# A helical minibinder against SsrA-binding protein

The surface this binder covers is a patch of β-strands, with neighboring loops and helices, on SsrA-binding protein from Planctomycetes bacterium Pla133. The binder has 77 residues and meets the patch with two helices.

Target: MRGRISSTAMADSPRLRRPIATNRRAKHDYLFLEEFEAGIALLGTEVKSLRAGRASIQEAYALVKHDGVTLIGANIPEYPQAGPKMNHEPTRARRLLLHRKEIERLFKKVREKGVTLVPLELLFDGHLVKCRLALARGKKLHDKRSSEREKEAKRDMARAMGRRR

Starting binder: SEEERRLEGEIDNAEFVLQQLKLAYDHLSERLKELLADGDADPANIRRTIQFIQSLARMIAETIAELPELKRQLAAV

Structure prediction before any mutation:
């Protein structure tokens, strides 16, 4: 171990990676094209809340810009011991920490039709909070819309071709 | 021309953010329909879903409002 560590703690350390929150709906709603992991910039009260409580990422998405990726819609509840003035906003937007090369690659990939970036999991990796992400394409919403448009087109075509019923 | 390239990048970024927000809005709107049709859905989940749909709508509106000004600035370069 390299810096300040307890030798006994390293030998007997709890598991280094443990889940905080899982997006259980994601595999039902999306086809995953790629999966990867990012850091996440958090406030002190958010880290404390994650250690003590729960988070929700089922309504969350990641927005990709030229200069960064932002997690929106994630809920990290207030840390009750900090009080309202010292707490964070539970659903504030949060920066995801990725290398520039990864951001540039993601920016190209999410331009593809129907491709989005969604969080799969928040977890502790040692002392740090990490977010697993997926490049994904909607399968349930896409399939439903395609089917409904096809049905509407067939009805319009039948009407135009003199099928008056 | 550095200004021209900068503005083109900002417009591209805004249009692309808008695309991503619309995909999220559509996905979450379908989720809300499923929750409302489910007789056992947790009311807290329904409330959170509605609240975030409203947030996505605001983000979409803000992004749409940004684009005309950026395009005017580009045309003036």
């Amino acid at each position: 171990m390299r810096g300040r560590i307890s030798s006994t703690a390293m030998a007997d350390s709890p598991r280094l990676r443990r889940p905080i929150a899982t997006n259980r709906r994601a595999k039902h709603d999306y086809l995953f094209l790629e999966e990867f992991e990012a850091g996440i910039a958090l406030l002190g009260t958010e880290v404390k809340s994650l250690r003590a409580g729960r988070a929700s990422i089922q309504e969350a998405y990641a927005l990709v810009k030229h200069d960064g990726v932002t997690l929106i819609g994630a809920n990290i509840p207030e840390y009750p011991q900090a009080g309202p003035k010292m707490n964070h906003e539970p659903t504030r937007a949060r920066r995801l920490l990725l290398h520039r090369k990864e951001i540039e690659r993601l920016f190209k990939k999410v331009r593809e039709k129907g491709v989005t970036l969604v969080p799969l999991e928040l977890l502790f990796d040692g002392h740090l909070v990490k977010c697993r992400l997926a490049l994904a394409r909607g399968k349930k919403l896409h399939d439903k819309r395609s089917s409904e448009r096809e049905k509407e087109a067939k009805r319009d075509m039948a009407r135009a071709m003199g099928r008056r019923r | 021309s550095e200004e021209e390239r900068r503005l083109e990048g900002e417009i591209d970024n805004a249009e692309f953010v808008l695309q991503q927000l619309k995909l999220a809005y559509d996905h979450l709107s379908e989720r809300l329909k499923e929750l409302l049709a489910d007789g056992d859905a947790d009311p807290a989940n329904i409330r959170r879903t509605i609240q975030f749909i409203q947030s996505l709508a605001r983000m979409i509106a803000e992004t749409i409002a940004e684009l005309p000004e950026l395009k005017r600035q580009l045309a003036a370069v």

All structures and binding effects here come from computational prediction, not measurement. Each mutant is compared with the parent, meaning the best design so far, and every edit is in the binder.

## The contact faces of both helices

The modeled complex suggests that N13->R/F16->K/L21->R/M59->F greatly loosens binding. No reliable pose remains. In the parent, N13 hydrogen-bonds to the backbone of target H66, F16 lies against target F107, V110 and R111, and L21 meets target L63. Positive charges probably suit these largely greasy contacts poorly, but no single edit can be blamed.

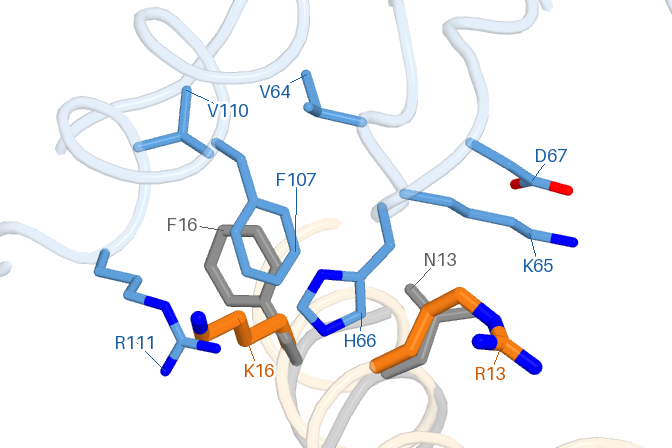
N13->R and F16->K laid onto the parent's pose near target H66, F107 and R111, with old side chains gray, new ones orange and target residues blue. Dashes in these pictures mark polar contacts in a single prediction; only those that persist from model to model count as bonds in the text.

After Q19->R/L21->I/T49->D/F52->L, the binder is predicted to hold on far more loosely, and its placement becomes uncertain. The parent's F52 covers target E59, Y61, I72 and G73. T49 grazes target E59 and Q19 grazes target R111, so both replacements could bring like charges together.

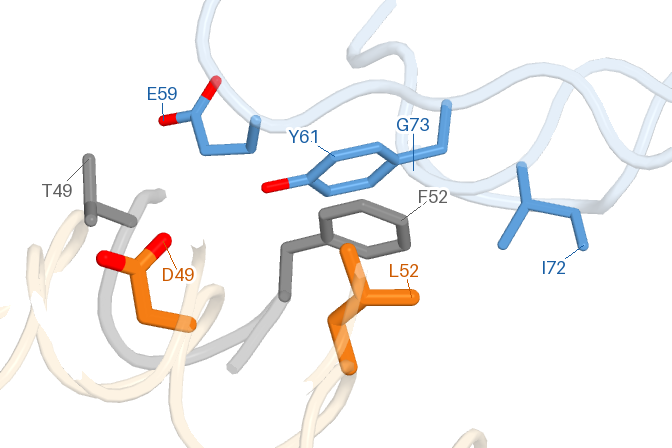
F52->L and T49->D with target E59, Y61, I72 and G73.

The Q20->M/H27->R/E30->W/E34->Q mutant's predicted grip is much looser, with no dependable pose. These edits replace several polar partners at once: Q20 bonds to the backbone of target V64, H27 bonds to target D29, Y30 and Y61, and E30 and E34 form salt bridges with target K144 and R25, respectively.

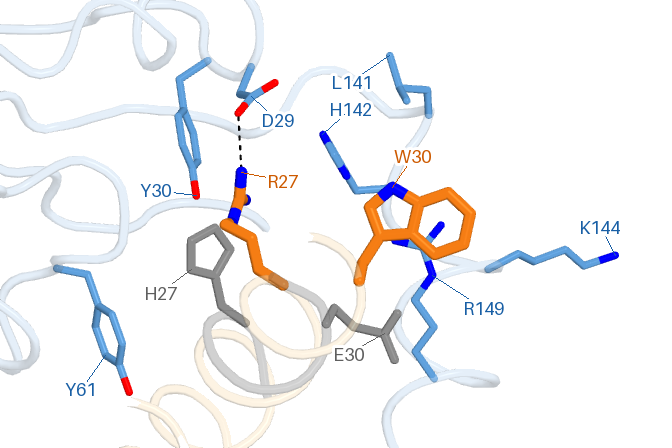
H27->R and E30->W near target D29, Y30, Y61 and K144.

For F16->W/Q20->L/L23->Y/F52->L, computed engagement is sharply reduced, and the model cannot settle on a complex. Leucine has no side-chain amide to bond with target V64. The larger rings may also crowd target V110 and G114, which F16 and L23 already touch.

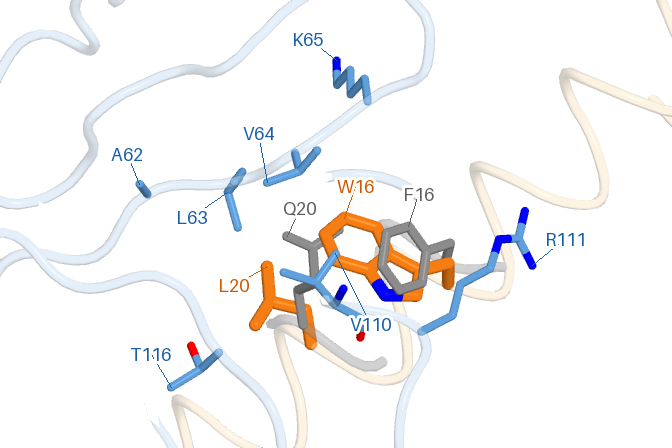
F16->W and Q20->L laid onto the parent's pose near target L63, V64, V110 and R111.

With N13->A/Q20->N/E34->Q/L56->Y, predicted affinity falls steeply. The pose is again unresolved. Asparagine keeps the amide of Q20 but is one carbon shorter, perhaps too short to reach target V64, though the accompanying edits cloud that reading.

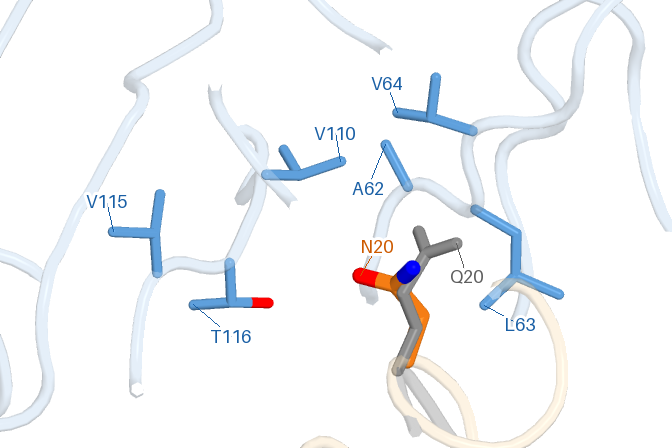
Q20->N laid onto the parent's pose near target L63, V64 and V110.

Modeling suggests that Q19->W/Q20->Y/L28->W/R31->Q weakens binding severely. No trustworthy pose emerges. Large aromatics replace residues that sit by target V110, V64 and E59, so crowding is plausible, and the Q20 amide is gone too. The starting design stays the parent.

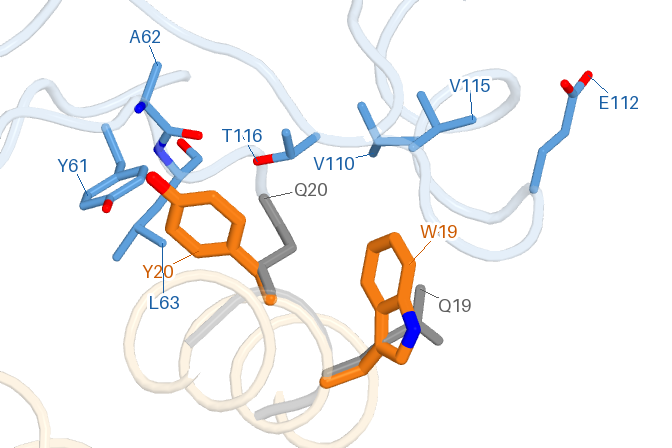
Q20->Y and Q19->W laid onto the parent's pose near target L63, V110 and E112.

## Around target H66, N75 and V110

After N13->A/Q54->A, the binder is expected to hold on more tightly, and this mutant becomes the parent. The contacts don't explain the gain. Position 13 gives up target K65 and H66, binder D12 loses its bond to H66, and position 54 has no steady partner either way. Alanine's preference for helices may help at either site.

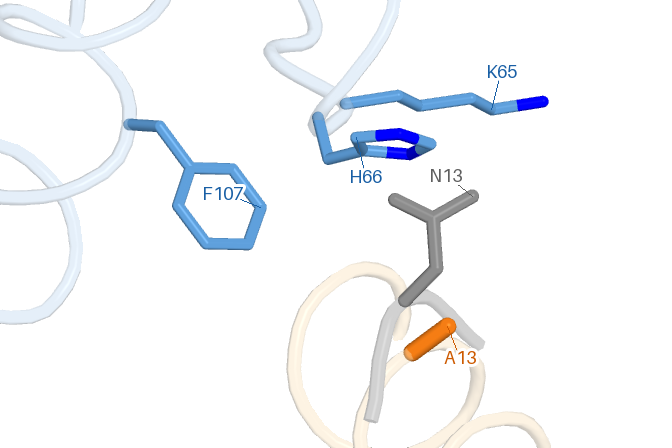
N13->A with target K65, H66 and F107.

The modeled grip of D26->V/R48->I is far looser. Position 26 has no lasting contact before or after, and I48 touches target N75 as R48 does. The whole binder shifts, however: F16 leaves target F107 and V110, and Q19 loses its bond to the V110 backbone. Which edit causes the shift is unclear.

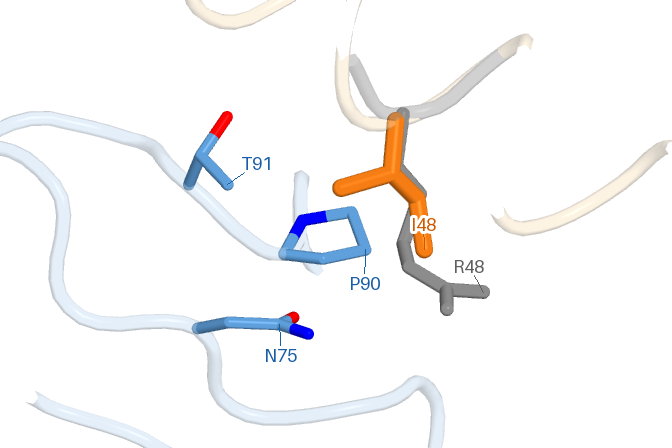
R48->I near target N75, P90 and T91, with the parent laid onto the mutant's pose.

Q20->I alone sharply reduces predicted engagement. It leaves no credible pose. Glutamine here rests against target L63, V64 and V110 while hydrogen-bonding to the V64 backbone. Isoleucine is greasy enough for those neighbors, but it is branched and cannot make that bond. I infer that the site needs both reach and an amide, which fits the earlier methionine, leucine, asparagine and tyrosine mutants.

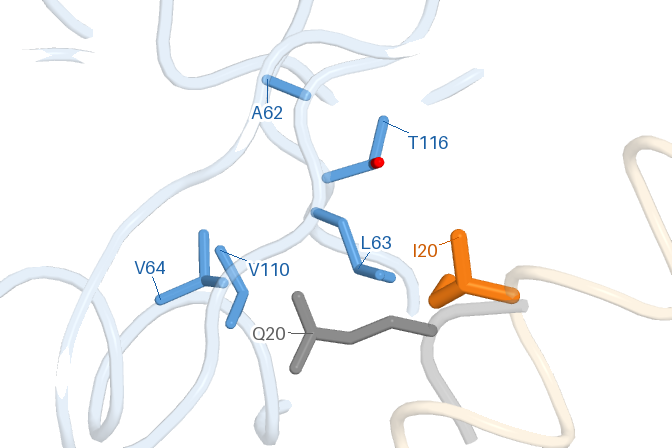
Q20->I with target L63, V64 and V110.

With F16->V, affinity will probably increase, and the edit is carried forward. Valine keeps contact with target F107 and R111 but lets go of V110, while binder Q19 gains a bond to the backbone of target E112. A smaller hydrophobic group may let the helix seat more comfortably.

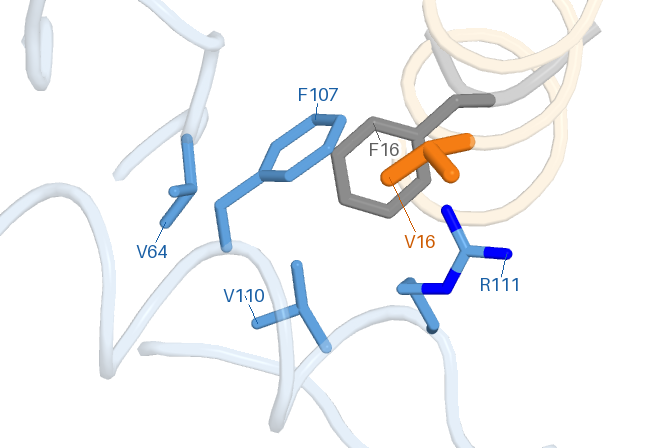
F16->V with target F107, V110 and R111.

## Along helix 1 toward the charged edge

The modeled complex points to much looser binding for A13->Y/A24->V/L28->F/L56->G. Y13 gains packing against target H66 and F107, V24 and F28 still meet target Y61, and G56 loses a faint contact with target I72. Elsewhere, the binder's Q19 loses target E112, H27 loses its bond to target D29, and R48 leaves target N75. Added bulk may displace helix 1, or glycine may weaken helix 2.

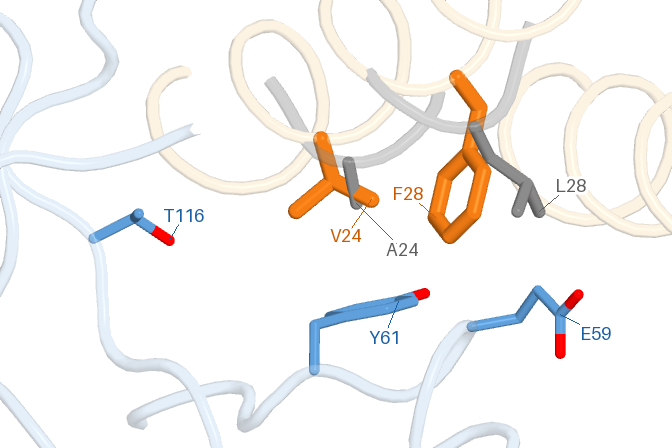
L28->F and A24->V near target E59 and Y61.

After A13->N, the binder is predicted to hold on about as tightly as the parent, which stays in place. Asparagine recovers contact with target K65 and the bond to the H66 backbone, but other contacts lapse, including the salt bridge from binder R31 to target E59. The restored bond brings no evident net benefit.

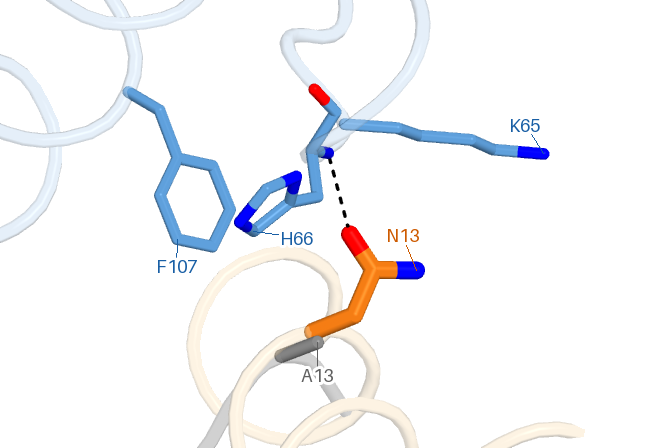
A13->N with target K65, H66 and F107.

The computed grip of E30->K/M59->A is essentially unchanged, so it is not kept. By now position 30 has no steady target partner, and M59 only brushes target I72. That probably explains why a charge reversal and a truncation are tolerated.

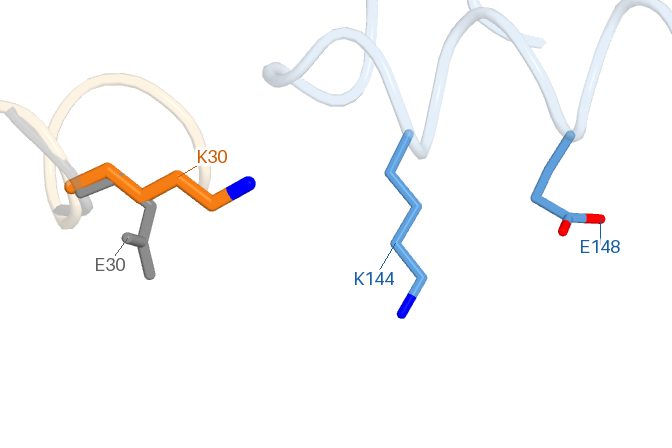
E30->K near target K144 and E148.

R31->D causes a large drop in predicted engagement. Arginine lies against target R25 despite their like charges, bonds to target Q58 and pairs with target E59. Aspartate gains a salt bridge to R25, but loses those other partners and sits close to the acidic target D29. Binder L28 and R48 also lose contacts. The likely lesson is that matching one charged neighbor is not enough when others carry the opposite charge.

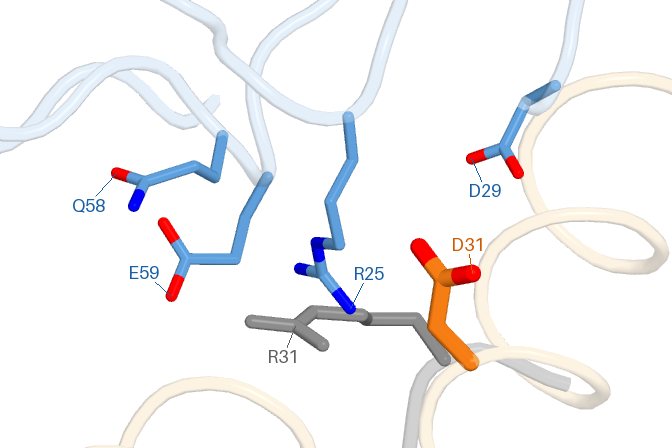
R31->D among target R25, D29, Q58 and E59.

Given D12->N/V17->I/Q19->W/Q20->N, expected affinity plunges, and no convincing pose is found. The edits remove the charge that pairs with target R111, the Q19 amide that bonds to the backbones of target V110 and E112, and the reach of Q20. The last might suffice, but it isn't isolated here.

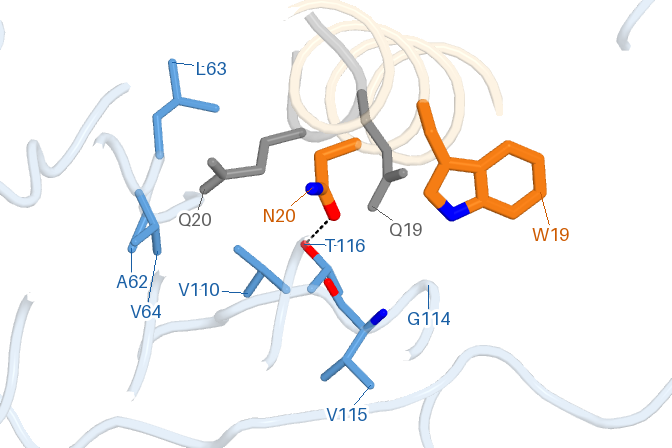
Q20->N and Q19->W near target L63, V64, V110 and G114.

## Helix 2 and the interface rim

The model suggests that A13->N/N45->Q/S55->A/P68->A tightens binding, making this the new parent. N13 bonds to the backbone of target H66. N45 only skims target E59, whereas the longer Q45 hydrogen-bonds to target Q58. Positions 55 and 68 have no steady target contact, but alanine, especially in place of proline, may stabilize helix 2. Since A13->N alone is neutral, the other edits probably contribute, though their shares are unknown.

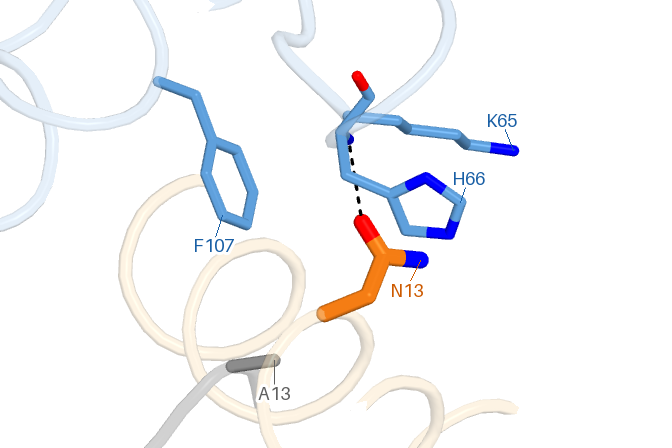
A13->N with target K65, H66 and F107.

After E10->D/Q51->D/F52->M/E69->S, the predicted hold is about the same, and the parent stands. M52 keeps target E59, I72 and G73 but loses Y61. D10 just grazes target H66, and the other two positions lack steady partners. A ring at 52 appears dispensable.

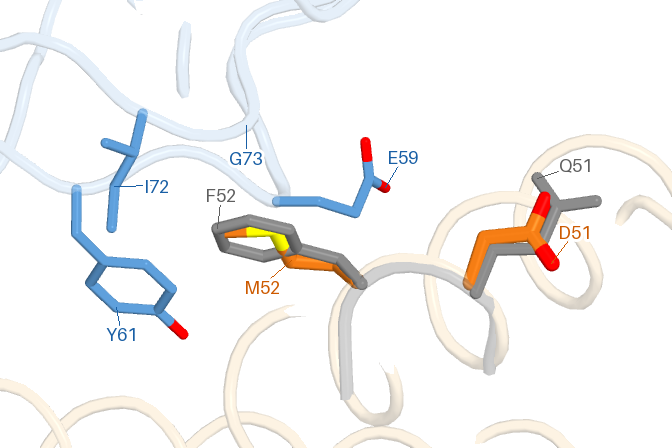
F52->M and Q51->D near target E59, Y61, I72 and G73.

The modeled grip of R31->S/E34->R/Q45->K/F52->G is no tighter or looser, so the parent is retained. S31 and G52 lose their target contacts, R34 lies against target R25 in place of a salt bridge, and K45 keeps the bond to target Q58. Binder E30 gains a salt bridge to target K140, which may compensate. Tolerance of serine suggests that the trouble with D31 is more its charge than the missing arginine.

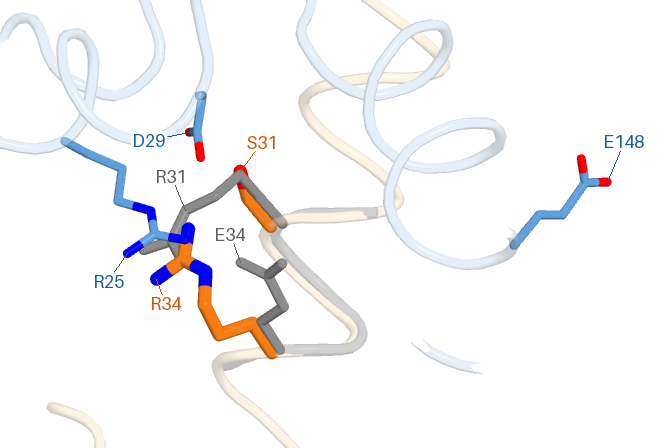
E34->R and R31->S near target R25, D29 and E148.

## What this surface wants

The best design overall carries F16->V/N45->Q/Q54->A/S55->A/P68->A, with position 13 back at asparagine. It is predicted to bind far better than the start, with a confidently modeled interface.

Final binder: SEEERRLEGEIDNAEVVLQQLKLAYDHLSERLKELLADGDADPAQIRRTIQFIAALARMIAETIAELAELKRQLAAV

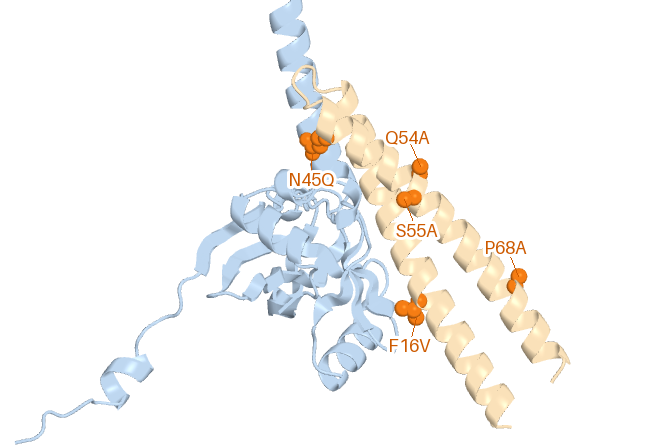
The final complex, with the target pale blue, the binder pale orange and side chains that differ from the start as orange spheres.

The predictions most clearly favor glutamine at binder position 20, bonding to the backbone of target V64, and a compact hydrophobic residue at 16, against target F107 and R111. Around them, binder V17 and L21 cover target L63, A24 meets target Y61, and H27 bonds to target D29, Y30 and Y61. Binder D12 and Q19 engage target R111. None of these supporting positions is tested alone.

On helix 2, the favored design has polar side chains reaching target Q58 from position 45 and target S56 and E59 from R48, with alanines away from the interface. Positions 13, 30, 52 and 59 look more forgiving. The predictions argue against replacing Q20, placing aspartate at 31, or adding several bulky side chains to the contact face of helix 1.